# Side-chain swaps in a nanobody against a Priestia flagellar brake protein

The target is a flagellar brake protein from Priestia, possibly just one domain of it.

Target sequence: MIKAGMRLTLESGHRESTLQQTYRCKVVEFTEDVIYISYPLNEETQRSAFLLKGTKLLATFIGYNQNVYTFPTEVTGREIKGMPVVKLFYPGDKKLKSIQRRNFSVCRLQ

Starting nanobody, numbered sequentially like the target: DVQLVESGGGLVQPGGSLRLSCAASESIVGLVMMAWYRQGPGEQRELVAVIFIDDETLYADSVKGRFTISRDNAKNMVYLLMSNLRPEDTAVYYCNRDDSAPWGQGTQVTVSS

Folding the sequences together gives this model.
Amino acid sequence: MIKAGMRLTLESGHRESTLQQTYRCKVVEFTEDVIYISYPLNEETQRSAFLLKGTKLLATFIGYNQNVYTFPTEVTGREIKGMPVVKLFYPGDKKLKSIQRRNFSVCRLQ
Amino acid sequence: DVQLVESGGGLVQPGGSLRLSCAASESIVGLVMMAWYRQGPGEQRELVAVIFIDDETLYADSVKGRFTISRDNAKNMVYLLMSNLRPEDTAVYYCNRDDSAPWGQGTQVTVSS
Repeated sequence: MIKAGMRLTLESGHRESTLQQTYRCKVVEFTEDVIYISYPLNEETQRSAFLLKGTKLLATFIGYNQNVYTFPTEVTGREIKGMPVVKLFYPGDKKLKSIQRRNFSVCRLQ
Repeated sequence: DVQLVESGGGLVQPGGSLRLSCAASESIVGLVMMAWYRQGPGEQRELVAVIFIDDETLYADSVKGRFTISRDNAKNMVYLLMSNLRPEDTAVYYCNRDDSAPWGQGTQVTVSS
């Protein structure tokens, strides 16, 4: 379901906390259990974000069917794949949650 | 508006060493990463080495074990120590940062017998 070139939105921190941060990135490469993403940009500051290994995130993407999917993930490392990339754990398609379009907040992800 | 100036390039024989320097016009302490890139004749610019804010380093496979990236926050400098140089390391070397600053002029490294 996830392919190279797809955009991901990442959320960190507690949902009810003023410390919640939202990032955007692109999938650079995908394997069975690892997503390699471009270095995330903080959507508020428009600057690269440093995400520690072990950081837990909620990832969101729009599938080809225009449905919105979310899944839990974690930063597992950093690597060079022609560019600096971040490694995210992919928990498998069974962990995807579909969000109906009318329940989706576009402003939170833009 | 940060300016990056590369220096330290030159002509060297195979097996030789050089240290490249990157001087930044403002503090590098808060940057998420600093990196060295290179571009050989007729080639695309490629990432060579990265140093992150927590001092973790990453290297392209082609230079791993031969090149070392480092930084000196007090002097506002980033370095690339190149050892055991090969003809294929011939390129213009550039440093850059995580916020899309313009590329500098680079510094030419030529490895030739």

All structures and effects on binding here are computed, not measured, and reflect how a structure prediction model judges the interface.

## Trial 1: L58G

The binder's L58, in CDR2, lies against the target strand carrying R78, E79 and I80. With glycine there, computed binding drops sharply, and the model cannot place the nanobody reliably. Glycine has no side chain to cover the strand and makes the backbone more flexible, either of which could hurt.

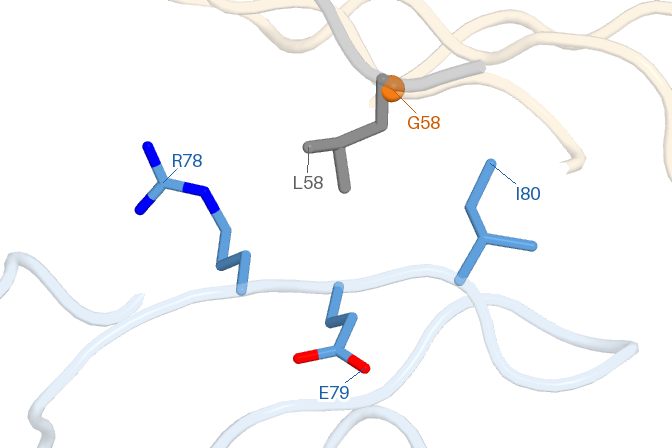
L58G beside target R78, E79 and I80, with the old side chain in gray, the new residue in orange and the target's residues in blue. In every panel, a dashed line is a polar contact in that particular model; the text counts only contacts that most of the models share.

## Trial 2: I53R

I53, also in CDR2, touches F50 in a target loop. The calculation favors arginine, and I53R enters the working design. R53 still meets F50 and gains no new partner. Its long stem and flat, charged tip may suit an aromatic ring, though the contacts alone do not establish why it helps.

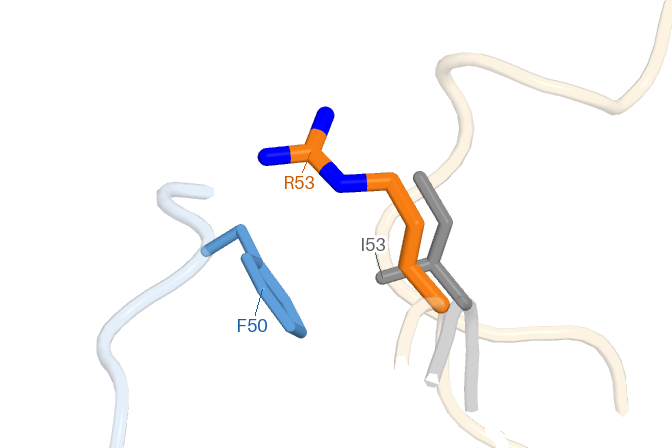
I53R next to target F50.

## Trial 3: V29A, D99Q and S100E

V29 in CDR1 and S100 in CDR3 have no lasting contact with the target. D99, which forms a salt bridge with target R47 in the starting design, now only grazes it. The trio ranks higher, and all three swaps are kept. None of the new residues holds a steady contact, so the gain is unexplained and cannot be assigned to one swap.

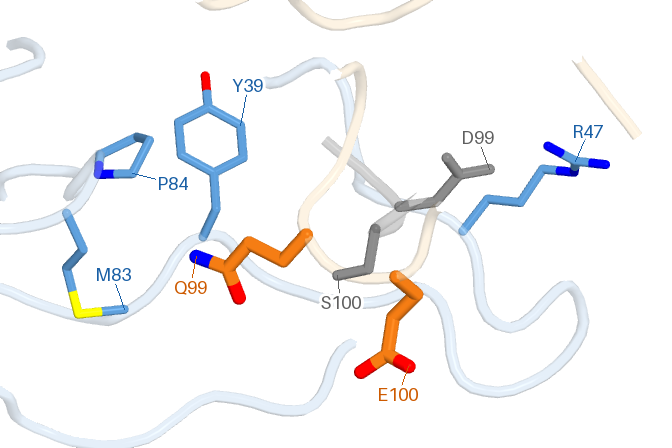
D99Q and S100E, with target Y39, R47, M83 and P84.

## Trial 4: L58R

Arginine replaces the leucine that spans target R78, E79 and I80. This is strongly disfavored by the calculation. R58 reaches R78 and I80 and hydrogen bonds to the R78 backbone, but E79 is lost, as is the binder's D98 packing against target S48. One hydrogen bond apparently cannot make up for a poorer fit and a positive charge near R78.

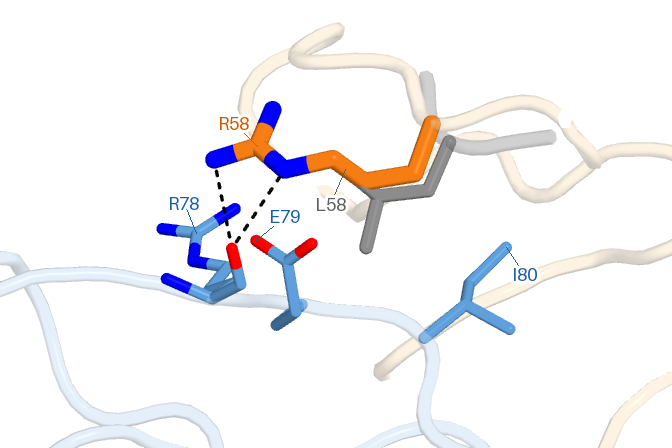
L58R alongside target R78, E79 and I80.

## Trial 5: F52D

The binder's F52, in CDR2, rests against target Y39 and R78. Aspartate sends computed binding far down and leaves the complex uncertain. An acid could in principle pair with R78, but it probably cannot replace the broad surface a ring offers to tyrosine and arginine.

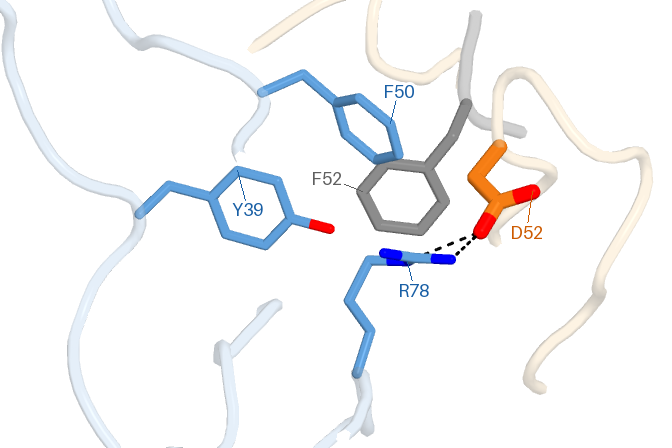
F52D with target Y39, F50 and R78.

## Trial 6: L58F

Here the leucine on target R78, E79 and I80 becomes a larger hydrophobic residue. The variant ranks far lower. F58 keeps R78 and I80 but misses E79, suggesting that this site depends on shape as well as on a nonpolar side chain.

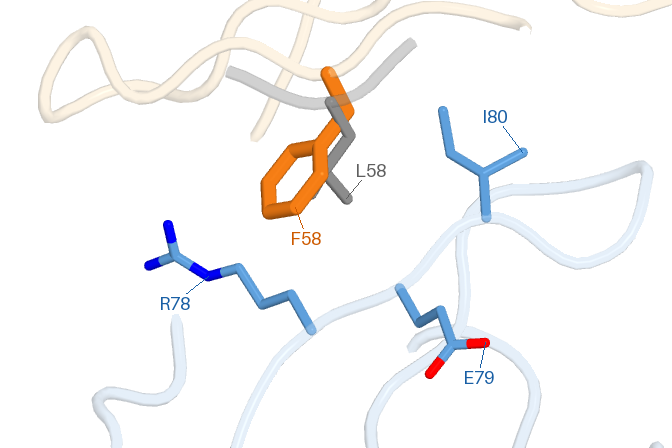
L58F against target R78, E79 and I80.

## Trial 7: M33Q, L58R and Y59R

M33 in CDR1 contacts target Y39 and P84, while in CDR2, L58 covers the R78–I80 stretch and Y59 brushes I80. The calculation heavily disfavors the combination and finds no dependable binding arrangement. L58R is already costly alone, so this says little about the other two swaps.

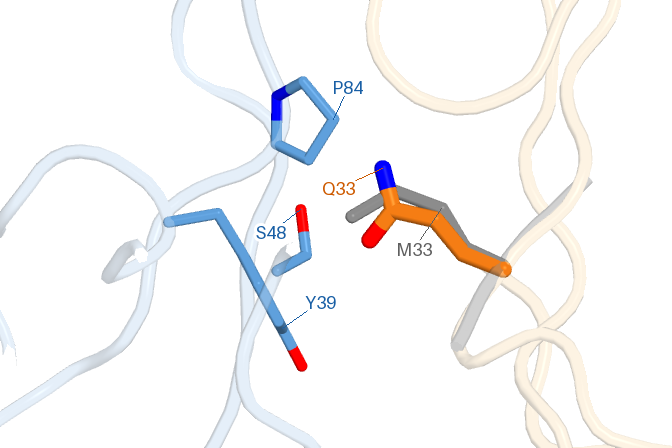
M33Q laid onto the earlier design's pose, with target Y39, S48 and P84.

## Trial 8: V32M

V32, in CDR1, nestles among target Y39, S48, A49 and F50. Computed binding falls steeply with methionine, and the nanobody's position becomes unclear. A longer side chain may crowd a site that compact valine already fills.

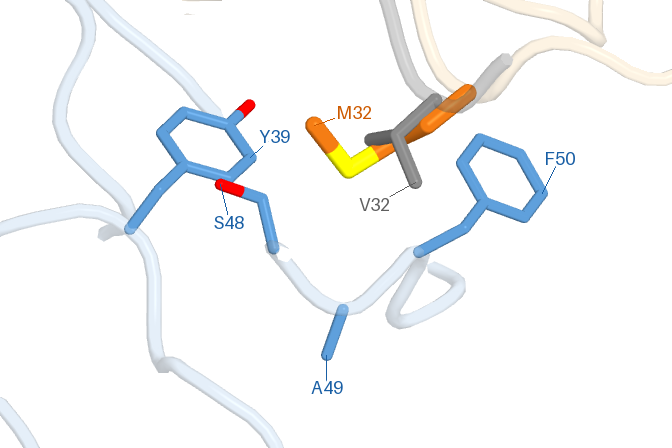
V32M among target Y39, S48, A49 and F50.

## Trial 9: R53I, Q99G and E100S

Two swaps restore starting residues: one at R53, which touches target F50, and one at E100. The third puts glycine at Q99, which like E100 has no steady partner. The result ranks far below the working design. I53 still meets F50, G99 and S100 make no lasting contact, and the binder's D98 stops packing against target S48. The drop fits the earlier preference for R53, but the CDR3 swaps may contribute too.

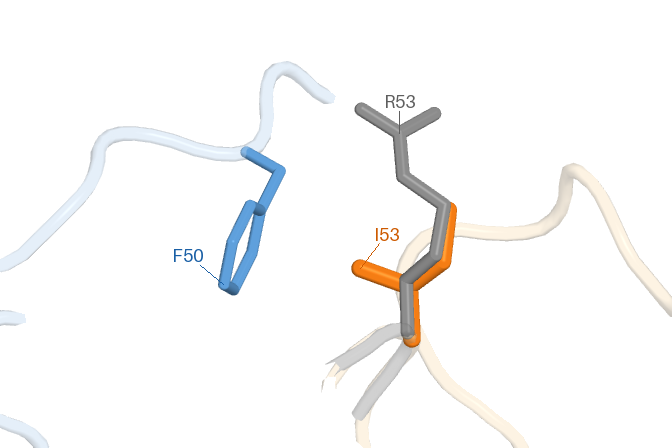
R53I beside target F50.

## Trial 10: R53L, D54P and D98G

The binder's R53 and D54 both touch target F50, D54 also forms a salt bridge with target R78, and D98 lies against target S48. Changing all three lowers computed binding greatly, with no trustworthy model of the complex. Proline removes the acid and constrains CDR2, while glycine may loosen CDR3, but the individual effects cannot be separated.

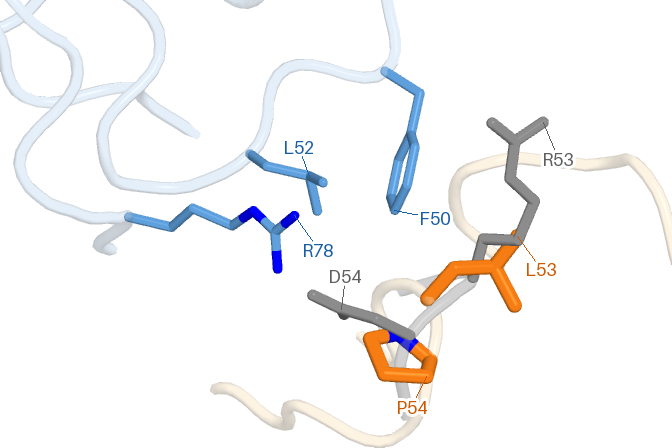
D54P and R53L laid onto the earlier design's pose, with target F50, L52 and R78.

## Trial 11: V32I, V50I and R53H

The binder's V32 sits among target Y39 and S48–F50, its V50 in CDR2 meets target I80, and its R53 meets target F50. This set is strongly disfavored, and the model settles on no convincing placement. An extra carbon on each valine might overfill snug sites, though losing the arginine could equally be responsible.

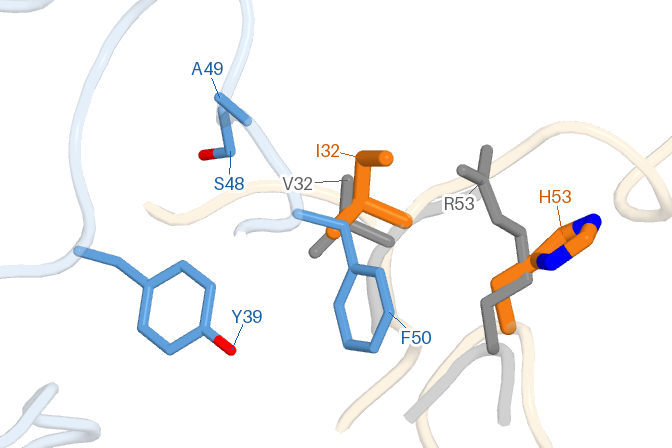
V32I and R53H with target Y39, S48, A49 and F50.

## Trial 12: L58Y

Tyrosine takes the place of leucine over target R78, E79 and I80. It ranks much lower. Y58 retains only I80, and elsewhere the binder's V50 loses I80 while Q99 picks up target P84. The bulky ring seems to shift the interface. Like arginine and phenylalanine, it fails to reproduce leucine's contact with all three strand residues.

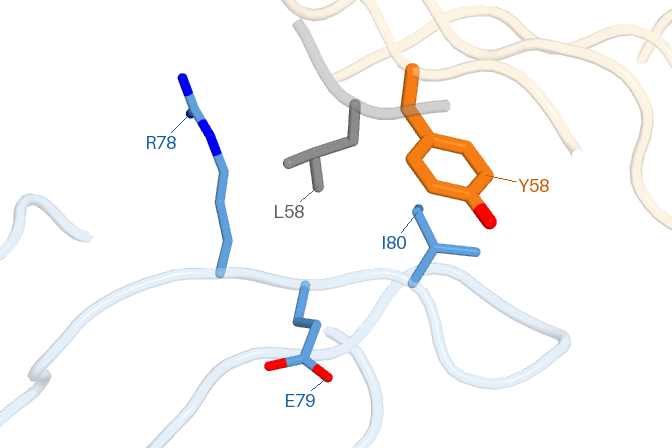
L58Y near target R78, E79 and I80.

## Trial 13: M33V

The binder's M33 bridges target Y39 and P84. Computed binding goes down a long way with valine, and the docking is no longer reliable. A short, branched side chain probably lacks the reach to touch both rings.

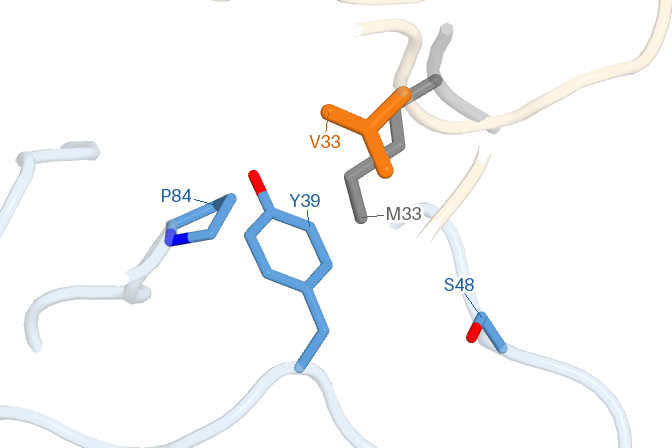
M33V with target Y39, S48 and P84.

## Trial 14: V32L

Leucine adds one carbon to the valine that contacts target Y39, S48, A49 and F50. The calculation disfavors it by a wide margin. L32 keeps the two aromatic residues but loses S48 and A49, and the binder's D98 no longer packs against S48. Together with V32M, this suggests that longer side chains keep the target loop from sitting close.

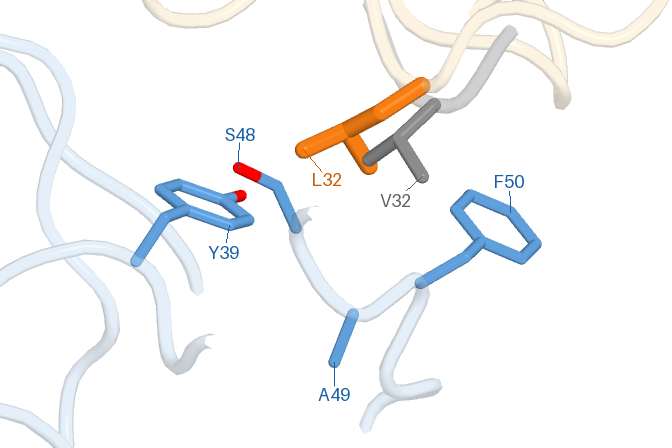
V32L among target Y39, S48, A49 and F50.

## Trial 15: F52L

This swap keeps the binder's position 52 hydrophobic but removes the ring that touches target Y39 and R78. The variant ranks far lower and yields no credible complex. Since both leucine and aspartate fare badly, the size or flat aromatic face of phenylalanine is probably what counts.

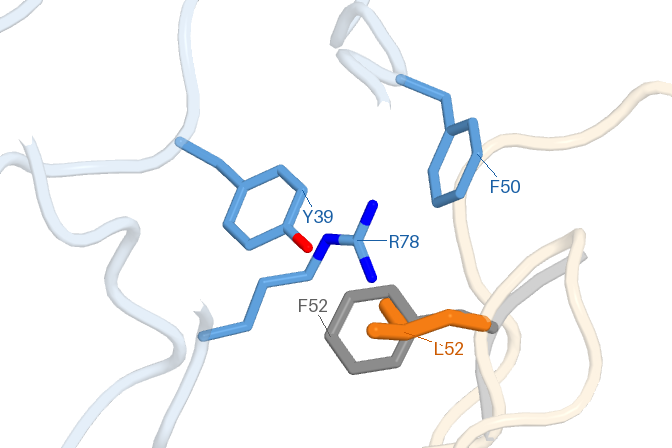
F52L with target Y39, F50 and R78.

## Trial 16: R53H

The arginine beside target F50 becomes histidine, this time with no other swap. Computed binding falls substantially. H53 still touches F50, just as isoleucine does, so the contact itself does not explain the ranking. Arginine's length or dependable positive charge may be what both lack. This swap could also account for the drop in trial 11.

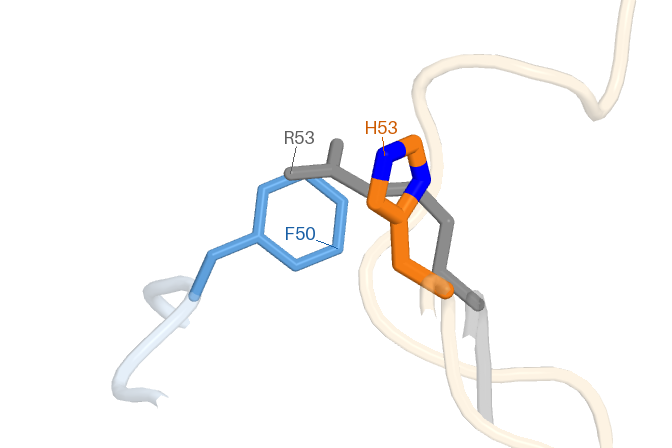
R53H next to target F50.

## Trial 17: L31A

L31, in CDR1, has no steady contact with the target. Alanine is favored by the calculation and joins the working design. A31 makes no lasting contact either, but CDR3 engages differently: Q99 meets target P84, and E100 lies against target R47 and forms a salt bridge with it. The binder's D98 gives up its packing against target S48 while retaining a backbone hydrogen bond there. The benefit looks indirect, perhaps because a smaller residue lets the loops settle differently.

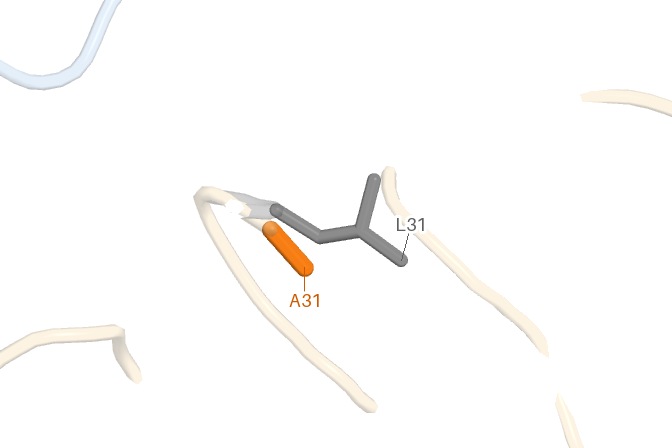
L31A, with no target residue close enough to be drawn.

## The final design

The best design carries V29A, L31A, I53R, D99Q and S100E. It ranks far above the starting nanobody, and its interface is predicted with confidence.

Final sequence: DVQLVESGGGLVQPGGSLRLSCAASESIAGAVMMAWYRQGPGEQRELVAVIFRDDETLYADSVKGRFTISRDNAKNMVYLLMSNLRPEDTAVYYCNRDQEAPWGQGTQVTVSS

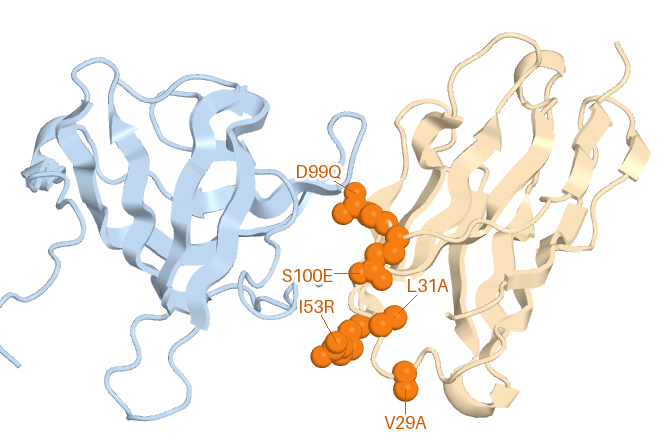
The final complex, with the target in pale blue, the binder in pale orange and the side chains that differ from the start as orange spheres.

## What this target wants from a binder

The predictions favor a closely fitted hydrophobic center. That means compact V32 against target Y39 and S48–F50, long M33 between target Y39 and P84, aromatic F52 against target Y39 and R78, and L58 along target R78–I80. The binder's V50 also contacts target I80, and its framework L47 contacts target I80, M83 and P84, though neither is tested alone.

Around this center, the calculation prefers arginine to isoleucine or histidine at binder position 53, beside target F50. In the final model, acids meet the target's arginines: D54 and E56 pair with R78, and E100 with R47, which also has the binder's like-charged R97 nearby. The separate worth of these salt bridges is untested. Alanine is favored at binder position 31, even without a direct contact.

The swaps to avoid, by these predictions, are those that lengthen V32, shorten M33, remove the ring of F52, or replace L58 with glycine, arginine or an aromatic residue. Even hydrophobic substitutes at these four positions rank far lower, so shape appears to matter as much as chemistry.